Scientist: The target is a stress-response A/B barrel domain-containing protein from Pseudonocardia: MLSHTVLFRLRRPFDDEQRAEFVAALRTFAAEAPLTAGPMTVTVNLGVRDPANARFADAALSATFTDAETFTSYLKHPRHQVLATEVLEPACASWLSLQAEVS

The starting nanobody, numbered sequentially along its chain, is: QVQLVESGGGLVRPGGSLRLSCAASGSISGINNMGWYRQAPGKQRELVARIYSRFPPFYADSVKGRFTISRDNAKNAVYLQMNSLKPEDTAVYYCNARVYTYGINDYWGQGTQVTVSS

Here is the predicted structure of the unmutated complex.
Amino acid sequence: MLSHTVLFRLRRPFDDEQRAEFVAALRTFAAEAPLTAGPMTVTVNLGVRDPANARFADAALSATFTDAETFTSYLKHPRHQVLATEVLEPACASWLSLQAEVS
Amino acid sequence: QVQLVESGGGLVRPGGSLRLSCAASGSISGINNMGWYRQAPGKQRELVARIYSRFPPFYADSVKGRFTISRDNAKNAVYLQMNSLKPEDTAVYYCNARVYTYGINDYWGQGTQVTVSS
């Protein structure tokens, strides 16, 4: 099992409506995310720490995949490509992605 | 499948203005965002501006406040209003459209020359 986590930082400035639109787009994608081995989770920064600090993410996606081959197919999947071009590229200043083994 | 045609380039003095146009035709229903890039002689092509459907447009720092990208969905066209032009804006400007089908596909126009010179 492969665990996939992505942390996103949004462009600045983004107002509350633009941030909400980004989160809604992530949740729409996650509801029918392709090739996952279970549900995809969307989490949002609570704002406990100052989000202007570059070390803090604004939101995250988490999912599990059967293996690295399935994860590679997910990255190439048309629905992921649409997410990348219509949501991630337009809204994010940066992101960090981690793939880890689930023992 | 997608054809892009740029127009509106030309020679202008420093401080002048130009408006670039890019018309899209062909299989345009799959276009999800469009933008302008530029390439000066001997340099790599660089992103100038992109326009998106749900989020604010992007501008390179070197043009922010001087250039404005806009889109006319009825005409399937994107525009770049370039004000306060400088000699360093001299380049060939290319329209780009991103289309997703099987993967992300970039389509490019032929380019239009912008020259800012005394």

Colleague: Every structure and binding effect here is computed, so each is presumably a reasonable guess, but none is a measurement.

Scientist: The first step swaps the binder's asparagine 32 to leucine, in CDR1. What happens?

Colleague: It is predicted to boost binding greatly, and becomes the incumbent. Both side chains rest against the target's Glu86, but leucine may suit that glutamate's hydrocarbon stem better. The binder's Asn33 and Tyr52 also gain hydrogen bonds to target Glu86 and Glu89, respectively, though some CDR3 packing is lost.

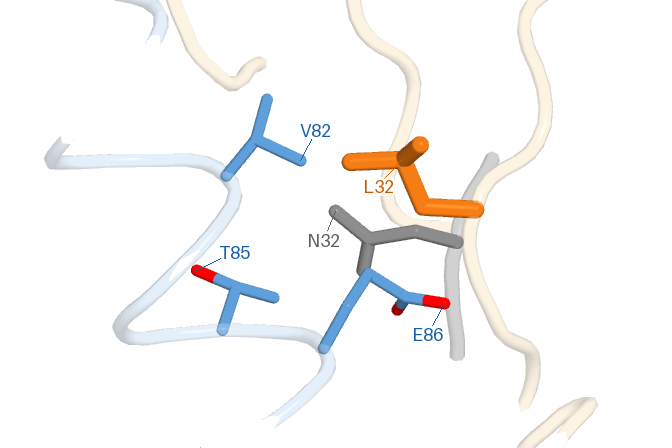
Asparagine 32 (gray) to leucine (orange), with target Val82, Thr85 and Glu86 in blue. In every panel, a dashed line is a polar contact in that particular model; only those that persist from model to model count as bonds in the text.

Scientist: What about proline 56 to leucine, in CDR2?

Colleague: The predicted effect is strongly negative. Proline lies against target Phe14 and Gln18, and its backbone hydrogen-bonds to target Arg11. With leucine, the binder has no reliable placement, suggesting that proline's rigid ring helps shape the loop.

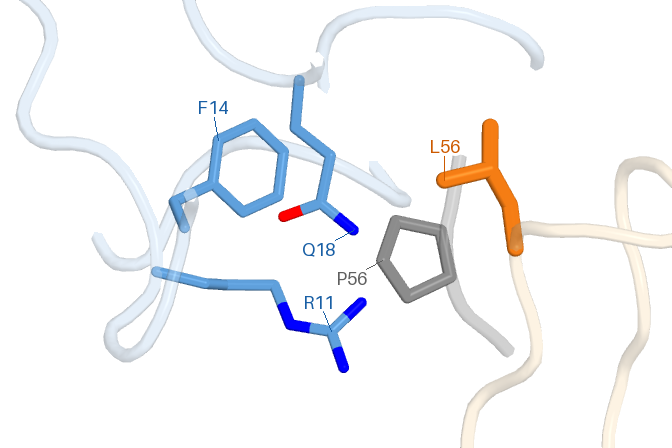
Proline 56 to leucine, overlaid on the earlier pose beside target Arg11, Phe14 and Gln18.

Scientist: And isoleucine 104 to valine, in CDR3?

Colleague: Predicted binding is essentially unchanged, so isoleucine stays. Valine keeps the contact with target Gln81 and adds a backbone hydrogen bond to it. A slightly smaller branched side chain seems to serve equally well.

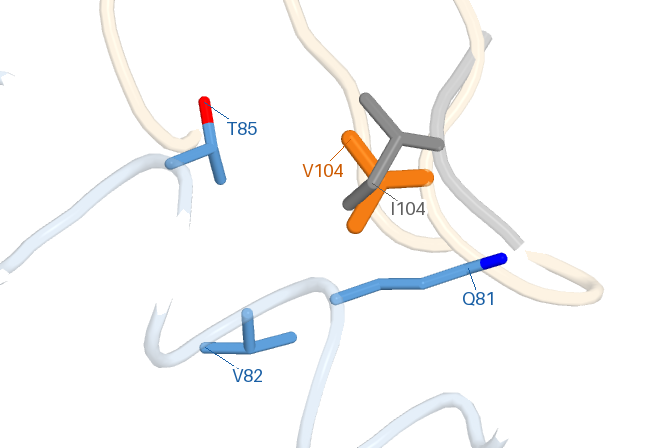
Isoleucine 104 to valine, near target Gln81, Val82 and Thr85.

Scientist: The next step pairs glycine 30 to serine with asparagine 33 to aspartate, both in CDR1.

Colleague: Together they are predicted to diminish binding. Position 30 makes no lasting contact either way. Asn33 hydrogen-bonds to target Glu86, whereas aspartate only grazes target Ala24, with the binder docked differently. Repulsion from Glu86 is plausible, but this step cannot separate the swaps.

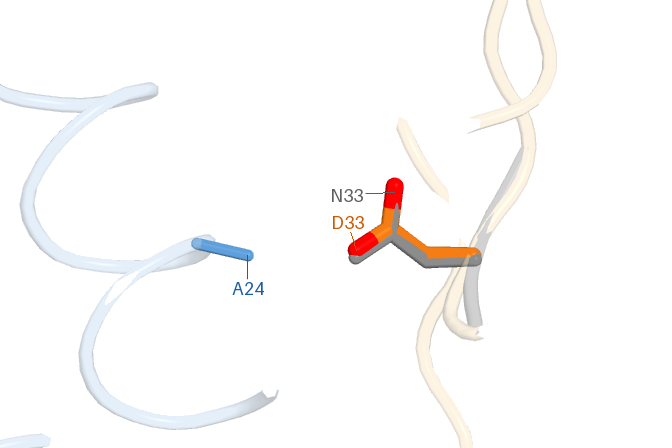
Asparagine 33 to aspartate near target Ala24, with the old binder overlaid on the new pose.

Scientist: How does isoleucine 104 to glutamine fare?

Colleague: It is predicted to diminish binding sharply. Isoleucine sits against target Gln81, which glutamine hardly reaches, and a new contact between binder Tyr102 and target Pro78 does not compensate. This stretch of helix apparently prefers a compact nonpolar partner.

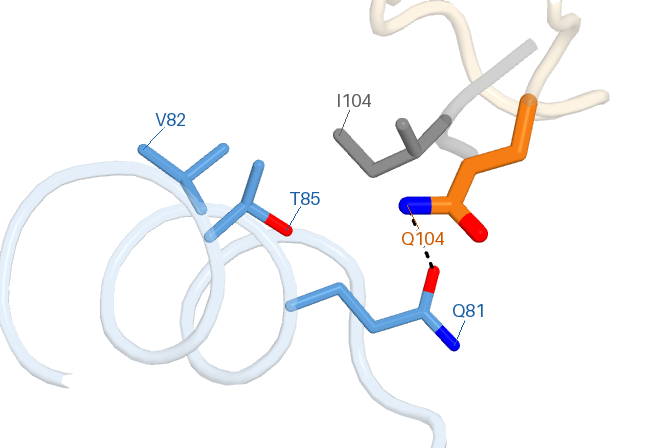
Isoleucine 104 to glutamine, near target Gln81, Val82 and Thr85.

Scientist: And proline 57 to asparagine, in CDR2?

Colleague: The predicted effect is negative. Proline's backbone hydrogen-bonds to target Arg11, while asparagine makes no consistent contact. Removing the ring may loosen the loop.

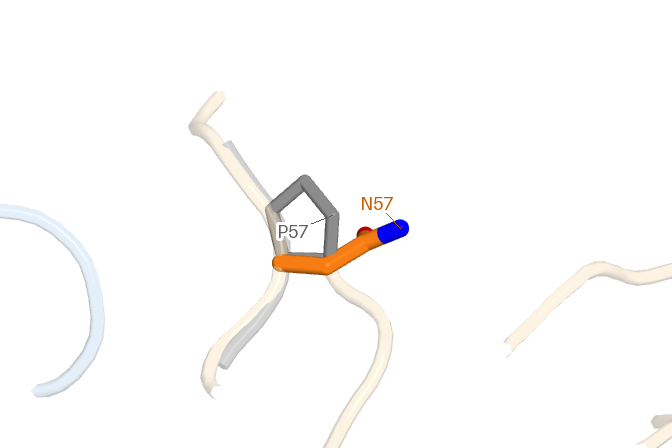
Proline 57 to asparagine, with no target residue close enough to draw.

Scientist: What of phenylalanine 55 to isoleucine in CDR2, with glycine 103 to arginine in CDR3?

Colleague: That pair is predicted to diminish binding greatly. Phe55 fills a largely hydrophobic patch formed by target Phe14, Glu21, Phe22, Val87, Pro90 and Ala91, while Gly103 just brushes target Gln81. The variant cannot be placed with confidence. Losing the aromatic ring could explain that, but so could arginine's bulk.

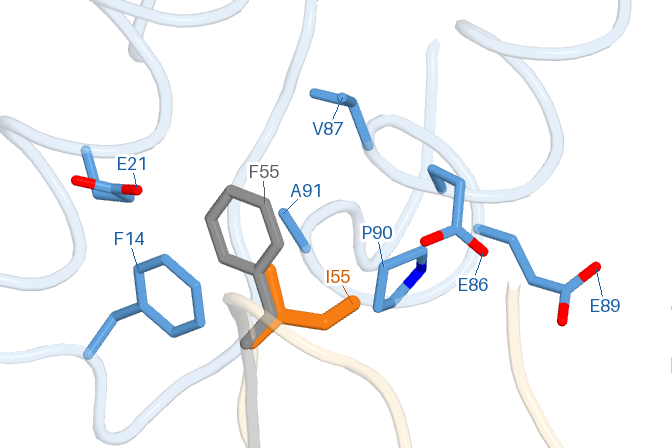
Phenylalanine 55 to isoleucine, overlaid on the earlier pose among target Phe14, Glu21, Val87, Pro90 and Ala91.

Scientist: Suppose CDR2 takes arginine 54 to asparagine and proline 56 to arginine.

Colleague: The predicted effect is very negative. The swaps remove Arg54, which forms a salt bridge with target Glu21, and the proline resting on target Phe14 and Gln18. No dependable binding arrangement emerges, and either swap could be responsible.

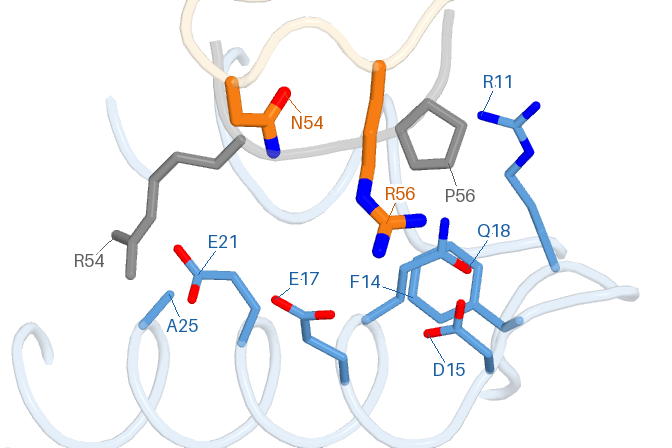
Arginine 54 to asparagine and proline 56 to arginine, overlaid on the earlier pose near target Arg11, Phe14, Gln18 and Glu21.

Scientist: In the same loop, how about tyrosine 52 to methionine with phenylalanine 55 to leucine?

Colleague: They are predicted to diminish binding severely. Tyr52 lies along target Glu89 and Pro90 and hydrogen-bonds to the glutamate, which methionine's side chain cannot do. Leucine offers the hydrophobic patch less surface than Phe55. The binder's position becomes uncertain, and both losses may contribute.

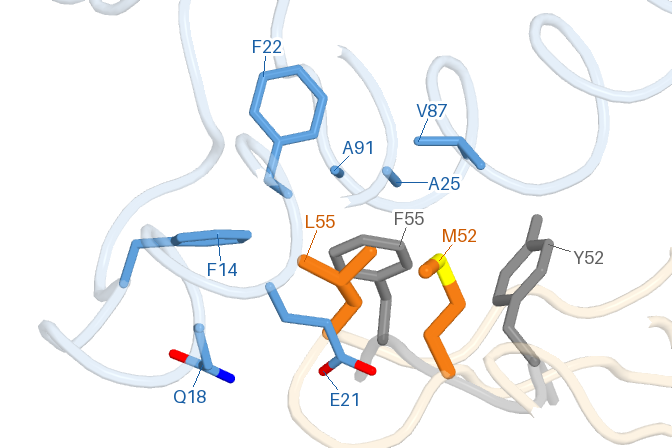
Tyrosine 52 to methionine and phenylalanine 55 to leucine, with target Phe14, Glu21, Phe22, Val87 and Ala91.

Scientist: What does tyrosine 102 to glycine do in CDR3?

Colleague: Its predicted effect is positive, and it joins Leu32 in the incumbent. Tyrosine has no stable contact and glycine merely skims target Pro78, so these contacts don't explain the gain. Perhaps glycine lets the loop turn more easily.

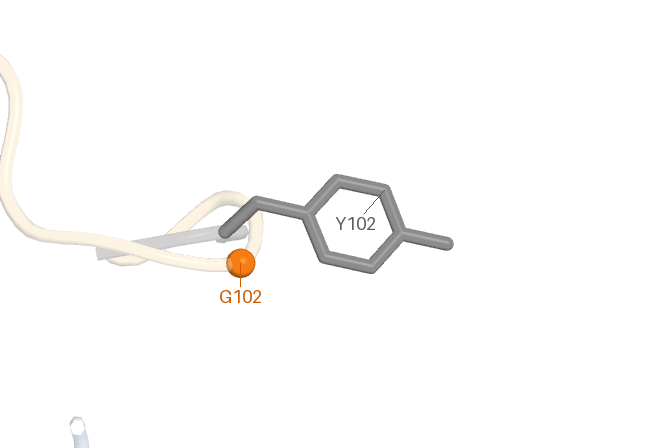
Tyrosine 102 to glycine, with no target residue near enough to show.

Scientist: Back in CDR1, what about leucine 32 to phenylalanine?

Colleague: This swap is predicted to diminish binding greatly. The ring still meets target Glu86, but the binder loses hydrogen bonds from Asn33 and Arg98 to target Thr85, and from Ser53 to target Glu86. The extra bulk probably disturbs its polar neighbors.

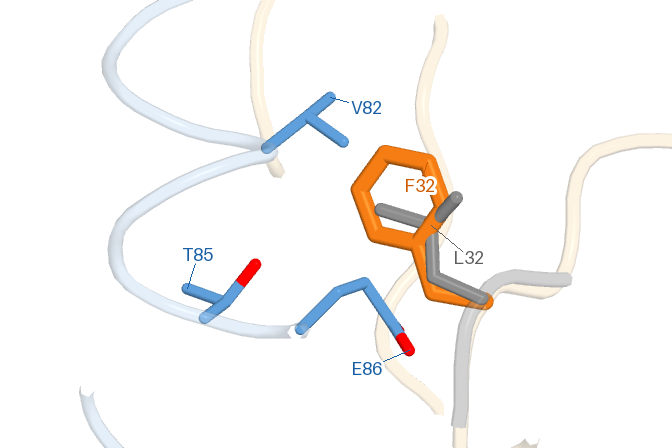
Leucine 32 to phenylalanine, near target Val82, Thr85 and Glu86.

Scientist: And proline 57 to glutamate with isoleucine 104 to methionine?

Colleague: The predicted effect is negative. Glutamate keeps the backbone bond to target Arg11, and methionine, like isoleucine, touches target Gln81 and Val82. Elsewhere, binder Asn33 loses a hydrogen bond to target Thr85. Both replacements are more flexible, which may matter, but neither can be singled out.

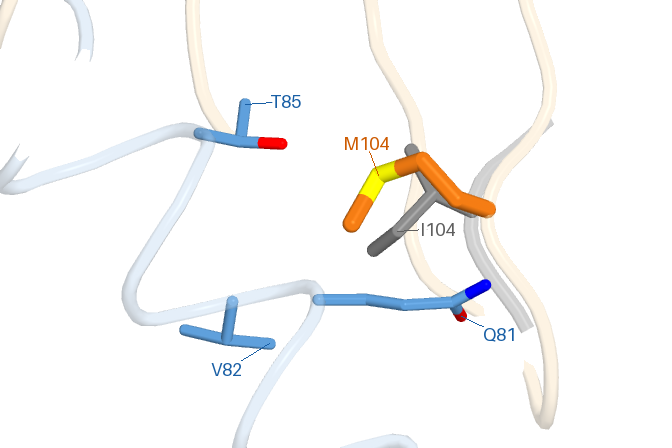
Isoleucine 104 to methionine, near target Gln81, Val82 and Thr85.

Scientist: The next step combines phenylalanine 58 to leucine, in CDR2, with isoleucine 104 to valine.

Colleague: The pair is predicted to boost binding, and both enter the incumbent. Where phenylalanine only brushes target Arg11, leucine nestles against it and target Glu89 and Pro90. Valine retains contact with target Gln81 and Val82, adding Thr85 and a backbone bond to Gln81. Binder Arg50 gains a salt bridge to target Glu89, although binder Asn33 and Ser53 lose their bonds to target Glu86. Valine's earlier neutrality hints that leucine matters more, but the incumbent has changed since, so the credit stays shared.

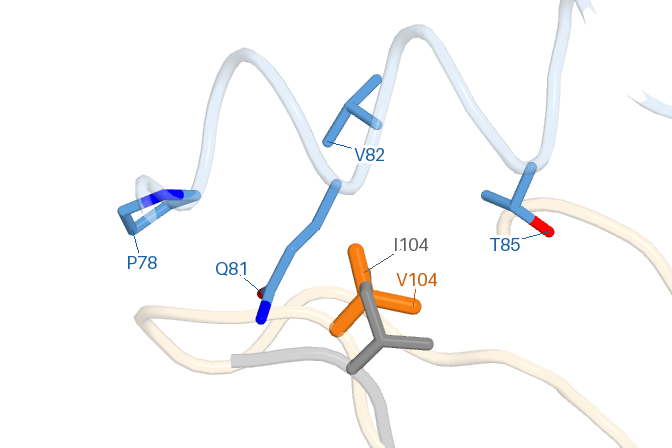
Isoleucine 104 to valine, near target Pro78, Gln81, Val82 and Thr85.

Scientist: What follows from leucine 58 to glycine, plus tyrosine 100 to tryptophan in CDR3?

Colleague: They are predicted to diminish binding. Glycine gives up the contacts with target Glu89 and Pro90 and scarcely reaches Arg11, while tryptophan covers target Pro78 and Val82 as tyrosine does. The lost packing is a likely cause, though tryptophan may share the blame.

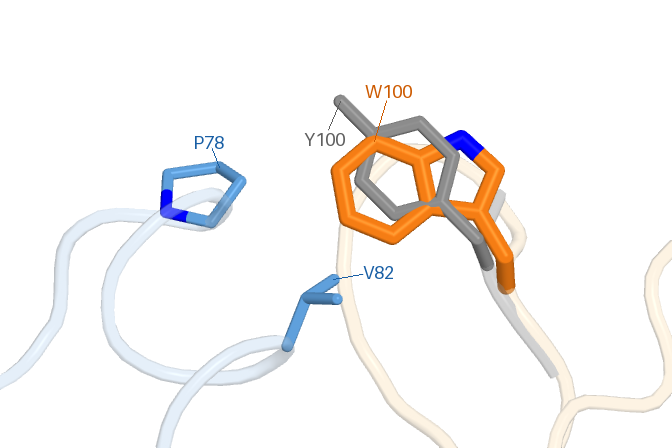
Tyrosine 100 to tryptophan, beside target Pro78 and Val82.

Scientist: How about arginine 98 to leucine, in CDR3?

Colleague: The predicted effect is strongly negative. Arginine hydrogen-bonds to target Thr85 and forms a salt bridge with target Glu89. Leucine's side chain can do neither, which presumably explains why no convincing placement remains.

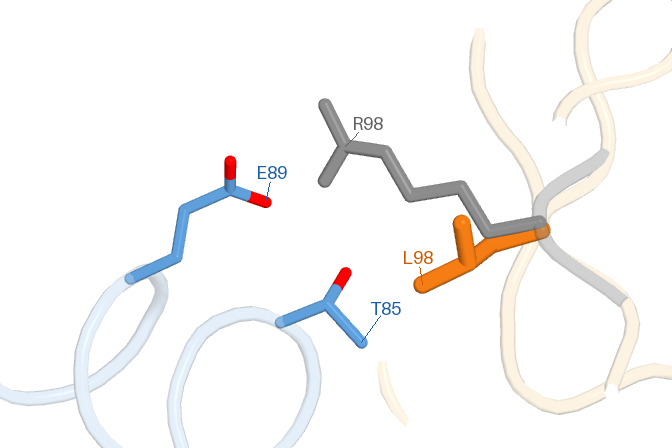
Arginine 98 to leucine, overlaid on the earlier pose beside target Thr85 and Glu89.

Scientist: And asparagine 33 to aspartate by itself?

Colleague: It is predicted to diminish binding. Asparagine hydrogen-bonds to target Thr85, including its backbone. Aspartate lacks the amide donor and puts a negative charge beside target Glu86, where repulsion is likely. The bridge from binder Arg50 to target Glu89 also disappears.

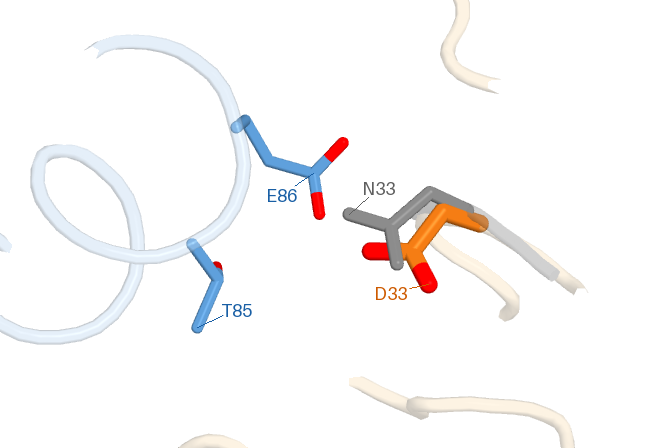
Asparagine 33 to aspartate, beside target Thr85 and Glu86.

Scientist: What about leucine 58 to tyrosine with arginine 98 to serine?

Colleague: The predicted effect is heavily negative, and the binder has no trustworthy position. Serine cannot replace arginine's salt bridge to target Glu89, and tyrosine may crowd leucine's spot by target Arg11 and Pro90. This fits the earlier loss of Arg98, without isolating it.

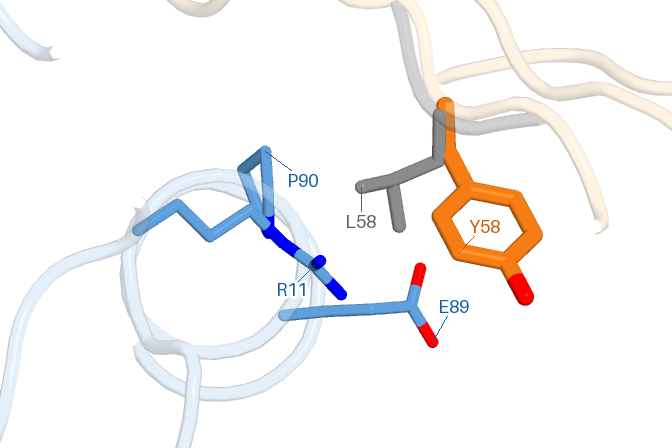
Leucine 58 to tyrosine, overlaid on the earlier pose near target Arg11, Glu89 and Pro90.

Scientist: And asparagine 33 to tyrosine?

Colleague: That is predicted to diminish binding greatly. Tyrosine leans on target Thr85 without asparagine's hydrogen bonds. Binder Arg98 loses its bridge to target Glu89, and binder Val104 its backbone bond to target Gln81, so the large ring seems to unsettle CDR3.

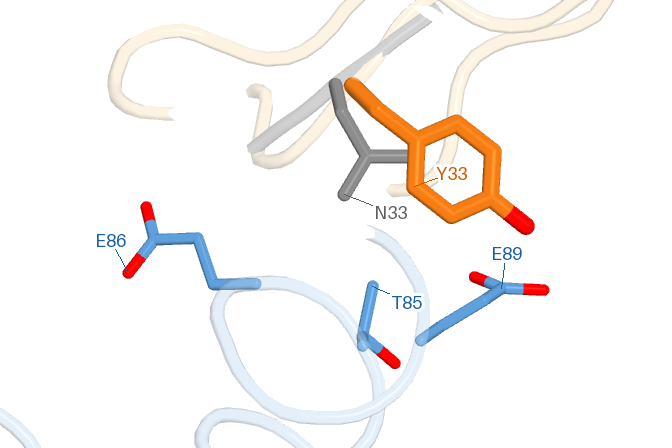
Asparagine 33 to tyrosine, near target Thr85, Glu86 and Glu89.

Scientist: Which design comes out best?

Colleague: The incumbent carrying asparagine 32 to leucine, phenylalanine 58 to leucine, tyrosine 102 to glycine and isoleucine 104 to valine. Together these are predicted to boost binding greatly over the start, with a confidently modelled interface. Its sequence is: QVQLVESGGGLVRPGGSLRLSCAASGSISGILNMGWYRQAPGKQRELVARIYSRFPPLYADSVKGRFTISRDNAKNAVYLQMNSLKPEDTAVYYCNARVYTGGVNDYWGQGTQVTVSS

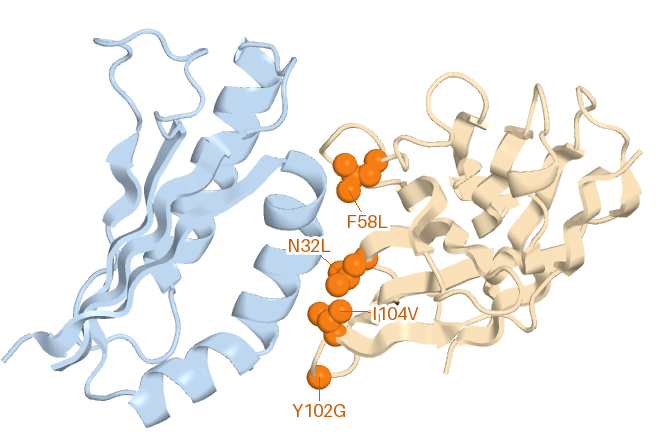
The final complex, target pale blue and binder pale orange, with side chains that differ from the start as orange spheres.

Scientist: So what does this target want from a binder?

Colleague: The predictions favor positive charges and hydrogen-bond donors facing its acidic helices. The binder's Arg98, Arg50 and Tyr52 engage target Glu89, its Arg54 pairs with target Glu21, and its small, neutral Asn33 bonds to target Thr85.

They also favor closely fitted hydrophobic side chains: the binder's aromatic Phe55 in the patch around target Phe14 and Val87, Leu32 against target Glu86, Leu58 by target Pro90, Tyr100 over target Val82, and valine or isoleucine at 104 beside target Gln81. The evidence for binder positions 52, 54, 55, 58 and 100 comes only from contacts and paired swaps, and for 50 from contacts alone.

In the binder's loops, the predictions favor prolines at 56 and 57 and glycine at 102. They argue against large rings at 32 or 33, a negative charge at 33, glutamine at 104, and giving up Arg98.